The starting design was a 124-residue nanobody that sat against a largely helical face of an HPr family phosphocarrier protein from Bacillota, using both framework and CDR side chains. All structures and binding effects described here came from computation rather than experiment. Numbering runs sequentially along each chain, not by an antibody scheme.

The HPr target: MKEITYKIKDKIGIHARPAGLLVKKASEFKSEISLSLGEKTVDAKKIFGVMSLGAKCGDEIRLAINGSDEETAQKELSAFLEENI

The starting nanobody: QVQLVESVGGLVQPGDSLRLSCAASGPGVSTYSMAWFRQVPGKEREFVSHISTGGKPIYADSVEGRFTISRDSAKRTVYLQMNTLAPEDTAAYYCAAIPEDYDYSYFGDGEISWGQGTLVTVSS

Predicted complex (target, then binder):
Amino acid sequence: MKEITYKIKDKIGIHARPAGLLVKKASEFKSEISLSLGEKTVDAKKIFGVMSLGAKCGDEIRLAINGSDEETAQKELSAFLEENI
Amino acid sequence: QVQLVESVGGLVQPGDSLRLSCAASGPGVSTYSMAWFRQVPGKEREFVSHISTGGKPIYADSVEGRFTISRDSAKRTVYLQMNTLAPEDTAAYYCAAIPEDYDYSYFGDGEISWGQGTLVTVSS
């Protein structure tokens, strides 16, 4: 299992468009990927789950990545977050 | 093309309830999922709730436990029951009809059908 902890920089947070981009990126991988904010955890491959978190600028999110491609997924998702979120 | 007509909103007091409806028409509308978003002037539209074609609801954390989304048996009308309203819920509410194969990475490219928006005001 691999993890990412990330502090959101987007001024509006993870609203519909960034949520869609994240879901599309996460869906490229075979690993199970969960996204957490505080105690709430959702499937990072499900758009309305991701949007339901209501993550805002400055919030700290965690991705948990578990699967055969988890090392590649961790690297690519970390880069994605830094560039887009 | 799918068309959406939202009910009239209202001016209410904190703690009140209000029920919104959104009537959908057009080809294939029963195969679309439905959602509610809301927007305060000068801010981006905020996700409120979604109901899948199978009837499974999802709620934004900020409204869970207070709001209920439902859909009639013909899947042509979606409702949003809003309980325990607070001033923070003041916004224009939009219903949305979303094709099953919609690519959310292109959100805002015109494939989502939106209602006209209805204003809900909760006095402070």

At the center lay HPr's Phe48, surrounded by the nanobody's framework Phe47, CDR2 residues His50 and Ile58, and CDR3 residues Ile98 and Tyr104. Framework Phe37 and Phe47 covered HPr's Met51, and Glu44 rested on its Ile12. At the edges, the nanobody's Asp61 and Glu64 formed salt bridges with HPr's Lys40, and Asp103 with its Lys24. Each design was made from the best one so far, the baseline, and compared with it.

The first mutation, Ser105→Gln in CDR3, replaced a serine that lay against HPr's Lys24 and hydrogen-bonded to it. It probably made no difference to binding. The glutamine still leaned on Lys24, but the hydrogen bond was gone, as was the salt bridge from the nanobody's Asp103. These polar contacts apparently added little in this setting, and the baseline stayed.

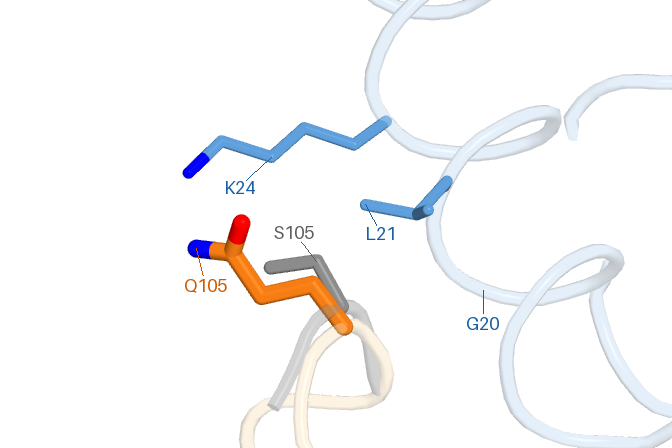
Ser105→Gln near HPr's Gly20, Leu21 and Lys24, with the old side chain in gray, the new one in orange and target residues in blue. Only one of the repeated predictions is pictured each time, with dashes for its possible hydrogen bonds; the description keeps to bonds found in a majority of the models.

Phe107→Tyr added a hydroxyl to a CDR3 ring that rested on HPr's Ala16. The predicted effect on binding was stabilizing, and this became the baseline. The tyrosine itself held no steady contact, but the nanobody's Tyr104 now reached HPr's Ala16 and Met51, and the backbone of Tyr59 hydrogen-bonded to HPr's Lys40. Ser105 no longer packed on Lys24, and the Asp103 salt bridge lapsed. The gain may have come indirectly, from a better seating of Tyr104.

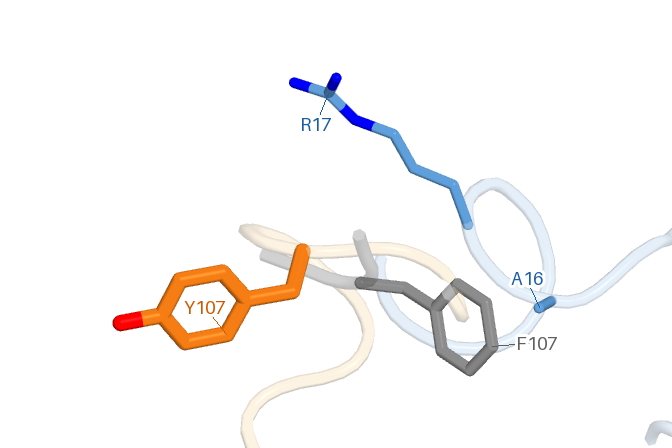
Phe107→Tyr beside HPr's Ala16 and Arg17.

His50→Leu changed a CDR2 residue that pressed on HPr's Phe48. This variant was predicted to perform far worse than the baseline, and it could not be placed reliably on the target. Hydrophobicity alone was evidently not enough, perhaps because the site needed histidine's flat ring or its polar nitrogens.

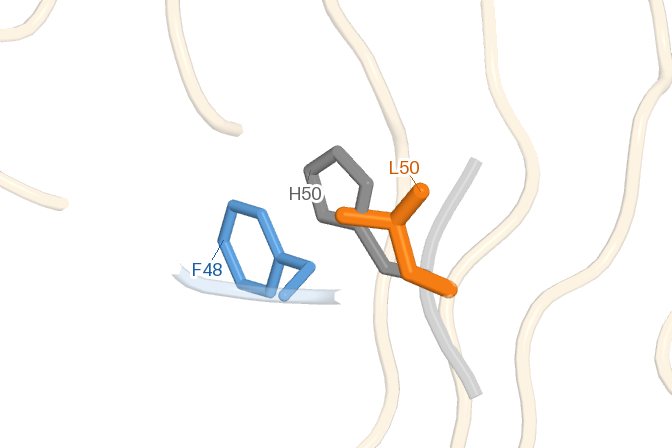
His50→Leu next to HPr's Phe48.

Ile58→Lys altered another CDR2 neighbor of HPr's Phe48. Modelled binding was much weaker than the baseline's, again without a trustworthy pose. A flexible, charged side chain was probably a poor substitute for a compact aliphatic one against that ring.

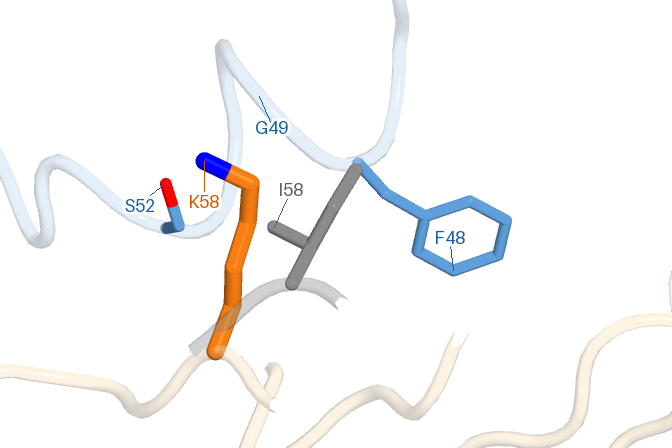
Ile58→Lys with HPr's Phe48, Gly49 and Ser52.

Ile98→Lys/Tyr104→Trp changed two CDR3 residues: the isoleucine touched HPr's Phe48, and the tyrosine spanned its Ala16, Ile47, Phe48 and Met51. The pair probably impaired binding severely. No convincing complex emerged, and this design alone could not show whether the charge, the larger ring or both were responsible.

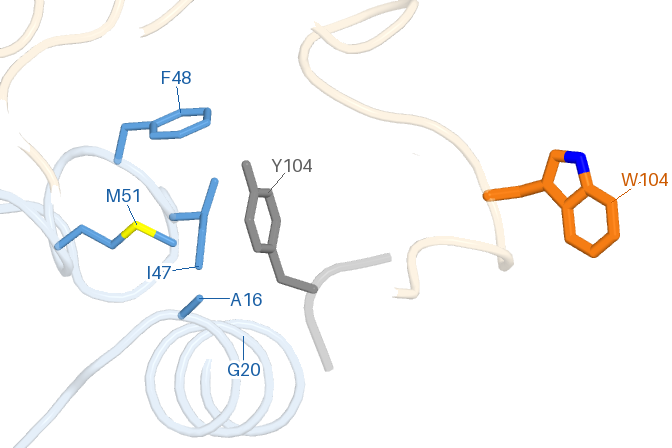
Tyr104→Trp, with the variant laid onto the earlier pose, among HPr's Ala16, Gly20, Ile47, Phe48 and Met51.

Next came Tyr59→Asp/Ser105→Gln. In the baseline, Tyr59 in CDR2 made a backbone hydrogen bond to HPr's Lys40, while Ser105 made one to its Arg17 and lay against Gly20 and Leu21. The computed verdict was strongly destabilizing. The nanobody shifted, leaving Asp59 grazing HPr's Lys40 and Ser52 and Gln105 without a stable partner. Tyr104 came off HPr's Ala16 and Ile47, and Glu64 lost its salt bridge. The glutamine had been tolerated earlier, but in a different loop setting, so neither mutation could be singled out.

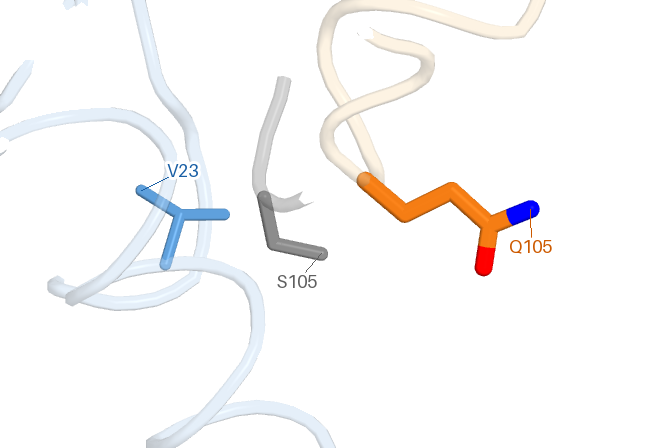
Ser105→Gln near HPr's Val23, with the old binder laid onto the new pose.

Tyr59→Arg changed only the residue whose backbone bonded to HPr's Lys40. The variant was expected to perform worse than the baseline. The arginine merely brushed HPr's Lys40 and Ser52, and the nanobody's Glu64 lost its salt bridge. A positive charge near Lys40 may have been unwelcome.

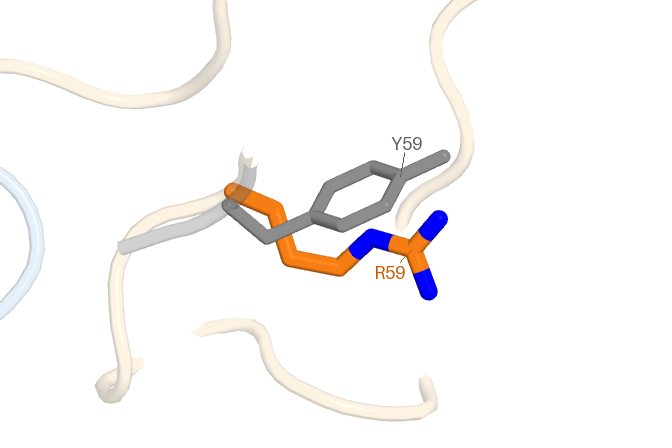
Tyr59→Arg, with no target residue close enough to be drawn.

Tyr104→Leu put an aliphatic side chain in place of the ring covering HPr's Ala16, Ile47, Phe48 and Met51. Predicted binding was far weaker. The leucine only skimmed HPr's Val23, Lys45 and Ile47, and Ser105 lost its hold on Arg17, Gly20 and Leu21, although the nanobody's Tyr107 settled onto Ala16. Leucine was probably too small to bridge this broad nonpolar patch.

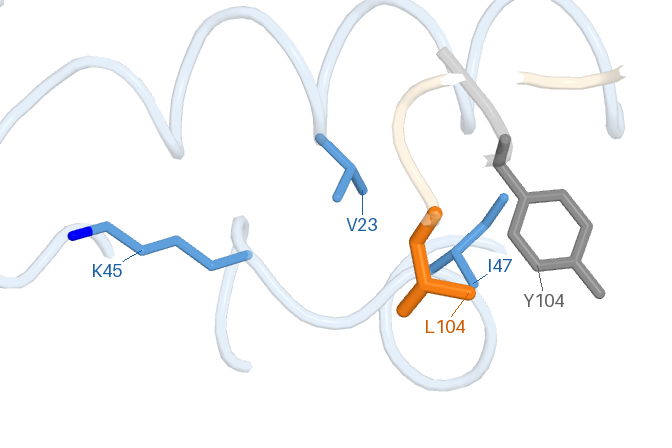
Tyr104→Leu near HPr's Val23, Lys45 and Ile47, with the old binder laid onto the new pose.

Tyr59→Trp enlarged the ring of the CDR2 residue bonded through its backbone to HPr's Lys40. It probably impaired binding. That bond survived, but the nanobody's Tyr104 slipped off HPr's Ala16. The local contacts did not explain this distant effect.

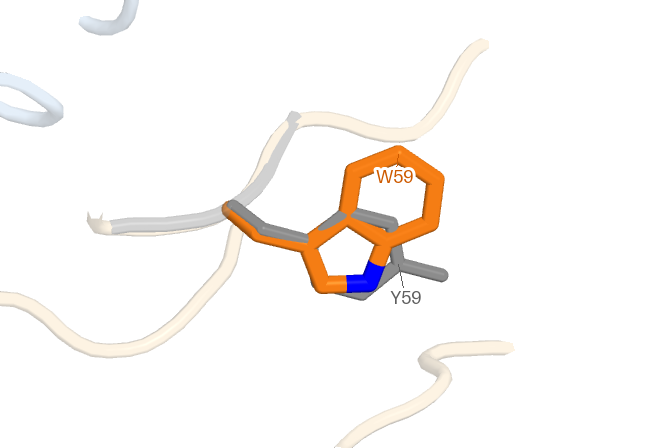
Tyr59→Trp, with no target residue near enough to be shown.

Tyr104→Trp, now on its own, enlarged the ring lying across HPr's Ala16, Ile47, Phe48 and Met51. It was computed to stabilize binding and joined Tyr107 in the baseline. The indole kept the same partners, probably covering them more fully. The nanobody's Asp61 and Asp103 regained salt bridges to HPr's Lys40 and Lys24, and Tyr107 packed against Ala16, while the Tyr59 backbone bond and the contact of Ser105 with Gly20 were lost. In hindsight, Lys98 was the likely culprit in the earlier double mutant.

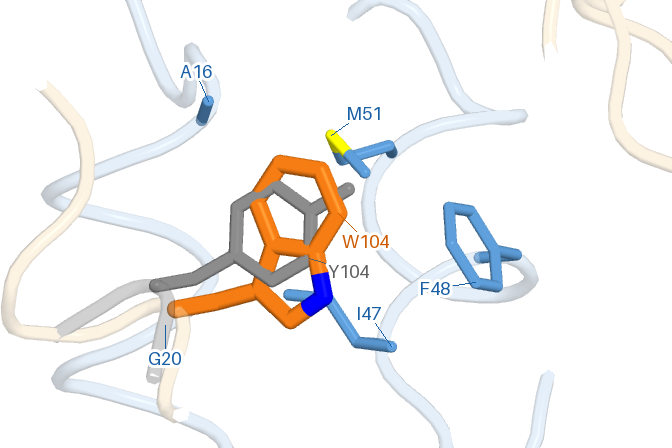
Tyr104→Trp among HPr's Ala16, Gly20, Ile47, Phe48 and Met51.

Ser105→Gly removed the side chain from a residue that touched HPr's Leu21 and made a backbone hydrogen bond to its Arg17. The variant was predicted to perform on par with the baseline and was not kept. Glycine preserved the bond and the nanobody's Tyr106 added another to Arg17, while Tyr107 stopped packing on Ala16 and Arg17. The main chain seemed to matter more here than the side chain.

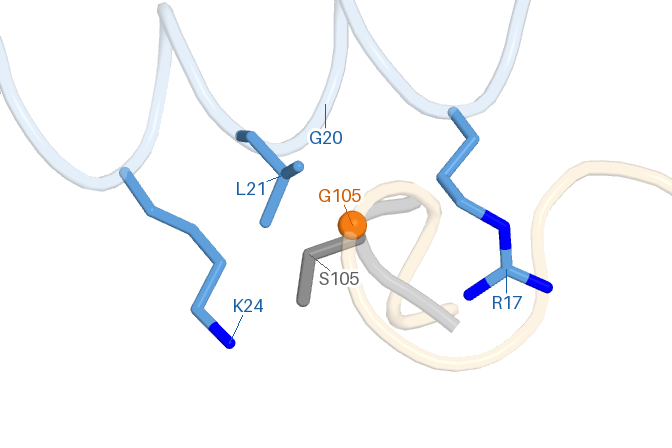
Ser105→Gly alongside HPr's Arg17, Gly20, Leu21 and Lys24.

Tyr59→Asn/Tyr106→Asn replaced two peripheral tyrosines, the first now only grazing HPr's Lys40 and Ser52, the second its Arg17 and Lys24. Modelled binding was stronger, and both mutations entered the baseline. The asparagines were just as marginal, Asn59 near Lys40 and Ser52 and Asn106 near Arg17, and the nanobody's Glu64 lost its salt bridge. The contacts did not account for the gain, and neither mutation was tested alone. Since Arg59 had cost the same salt bridge, its loss was probably not the whole reason for that earlier setback.

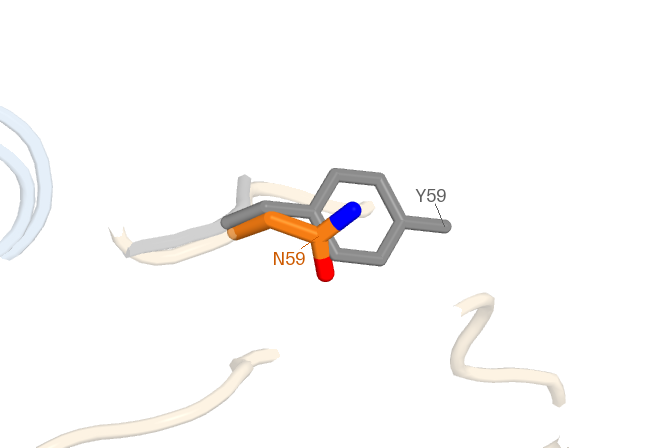
Tyr59→Asn, with no target residue within drawing range.

Asp103→Thr/Ser105→Thr changed the aspartate paired with HPr's Lys24 and the serine that met its Arg17 and Leu21. Together they probably impaired binding badly. Thr103 found no lasting partner, whereas Thr105 kept the backbone bond and packed against HPr's Gly20, Leu21 and Lys24. The nanobody's Phe37 came away from HPr's Met51. The lost charge, the branching of the threonines or both may have unsettled the fit.

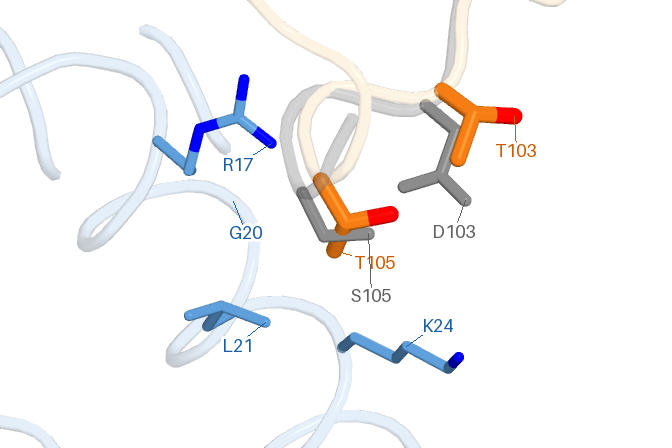
Asp103→Thr/Ser105→Thr facing HPr's Arg17, Gly20, Leu21 and Lys24.

Gly108→Asn added a side chain to a CDR3 residue in fleeting contact with HPr's Arg17. The predicted effect was destabilizing. The asparagine made no steady contact, though the nanobody's Ser105 picked up HPr's Gly20. The contacts offered no clear cause, but the loop may have relied on glycine's conformational freedom.

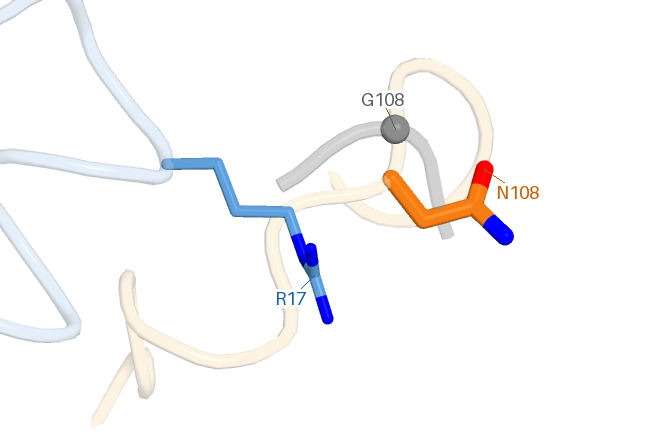
Gly108→Asn near HPr's Arg17.

Ile58→Leu moved the branch point of a side chain now resting on HPr's Phe48 and Ser52. This variant was expected to perform about as well as the baseline, which stayed unchanged. Leucine kept Phe48 and let go of Ser52, suggesting that aliphatic contact with the ring was what counted.

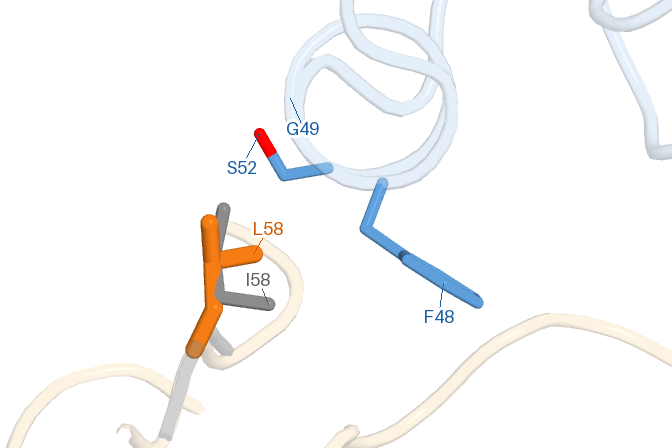
Ile58→Leu with HPr's Phe48, Gly49 and Ser52.

Trp104→Ile replaced the indole spread over HPr's Ala16, Ile47, Phe48 and Met51. Computed binding was much weaker than the baseline's. Isoleucine reached only Ile47, and the nanobody's Tyr107 lost its packing against HPr's Arg17. As with leucine, a smaller aliphatic group apparently could not do the work of a broad ring.

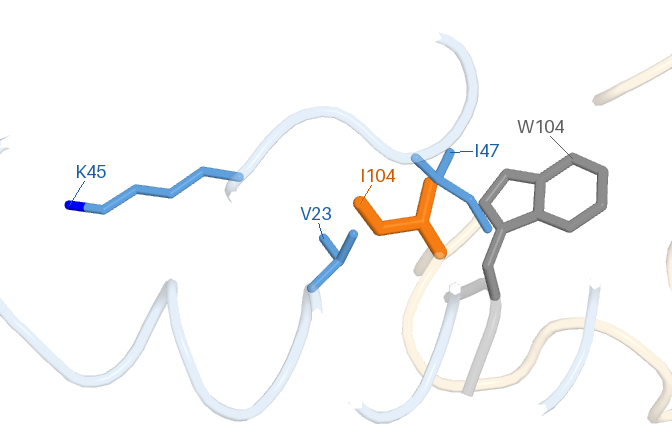
Trp104→Ile near HPr's Val23, Lys45 and Ile47, with the old binder laid onto the new pose.

Ile58→His put an imidazole where isoleucine met HPr's Phe48 and Ser52. It probably impaired binding greatly. The histidine still touched Phe48 and even hydrogen-bonded to its backbone, and the nanobody's Asp109 gained a salt bridge to HPr's Arg17, but Phe37 lost Met51. Taken with the lysine and leucine results, this suggested that position 58 needed an aliphatic side chain, for which new polar contacts were no substitute.

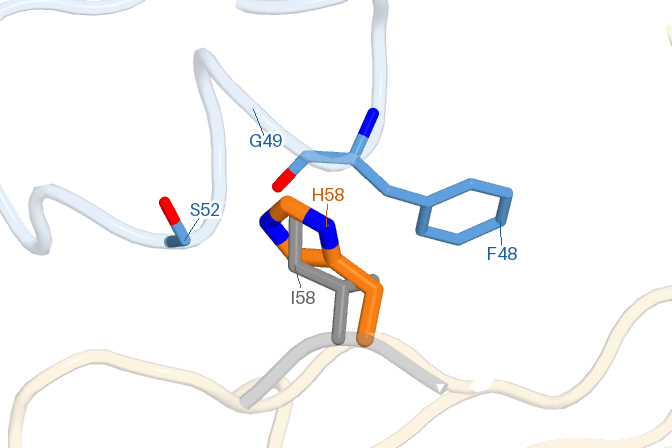
Ile58→His against HPr's Phe48, Gly49 and Ser52.

Asp103→Leu removed the carboxylate that paired with HPr's Lys24. The modelled verdict was destabilizing. The leucine held no steady contact, so the salt bridge was lost with nothing in return. That bridge had seemed dispensable in the early designs, but this result and the threonine pair suggested that aspartate was useful in the Trp104 loop.

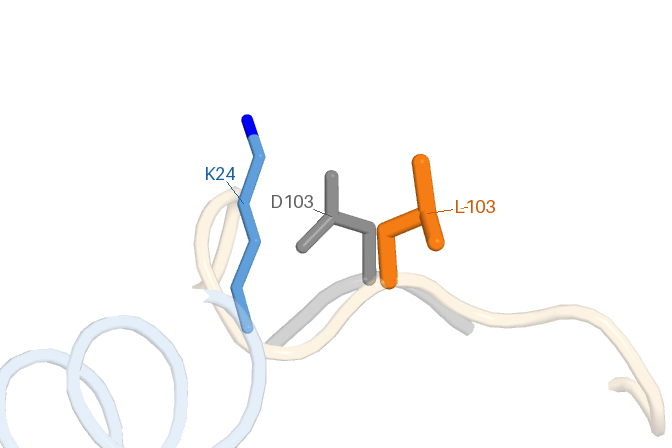
Asp103→Leu opposite HPr's Lys24.

The best design overall carried Tyr59→Asn/Tyr104→Trp/Tyr106→Asn/Phe107→Tyr. It was predicted to bind far better than the starting nanobody, and its interface was modelled with confidence.

Its sequence: QVQLVESVGGLVQPGDSLRLSCAASGPGVSTYSMAWFRQVPGKEREFVSHISTGGKPINADSVEGRFTISRDSAKRTVYLQMNTLAPEDTAAYYCAAIPEDYDWSNYGDGEISWGQGTLVTVSS

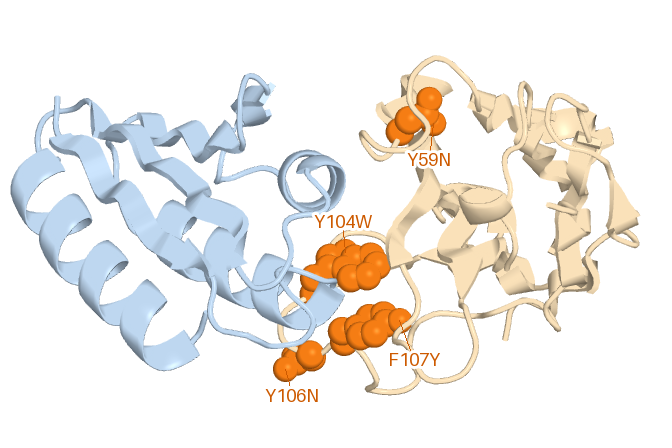
The whole final complex, with HPr in pale blue, the nanobody in pale orange and the side chains that differ from the start as orange spheres.

The predictions favored, above all, close coverage of HPr's nonpolar patch at Ala16, Ile47, Phe48 and Met51. On the nanobody, that meant a large aromatic residue at 104, preferably tryptophan, with isoleucine or leucine at 58 and with His50 and Ile98 retained around the target's Phe48. Framework Phe37 and Phe47 completed the cover, although they were never varied.

Around that core, the models favored Asp103 opposite HPr's Lys24, and Tyr107 against its Ala16 and Arg17. Serine or glycine at 105 preserved the backbone bond to Arg17, and glycine was preferred to asparagine at 108. The untested Asp61 held HPr's Lys40 and Ser52, while asparagines at 59 and 106 were supported only as a pair. The changes to avoid, by these predictions, were lysine beside the target's Phe48, histidine at 58, leucine at 50 or 103, smaller aliphatic residues at 104, and arginine or tryptophan at 59.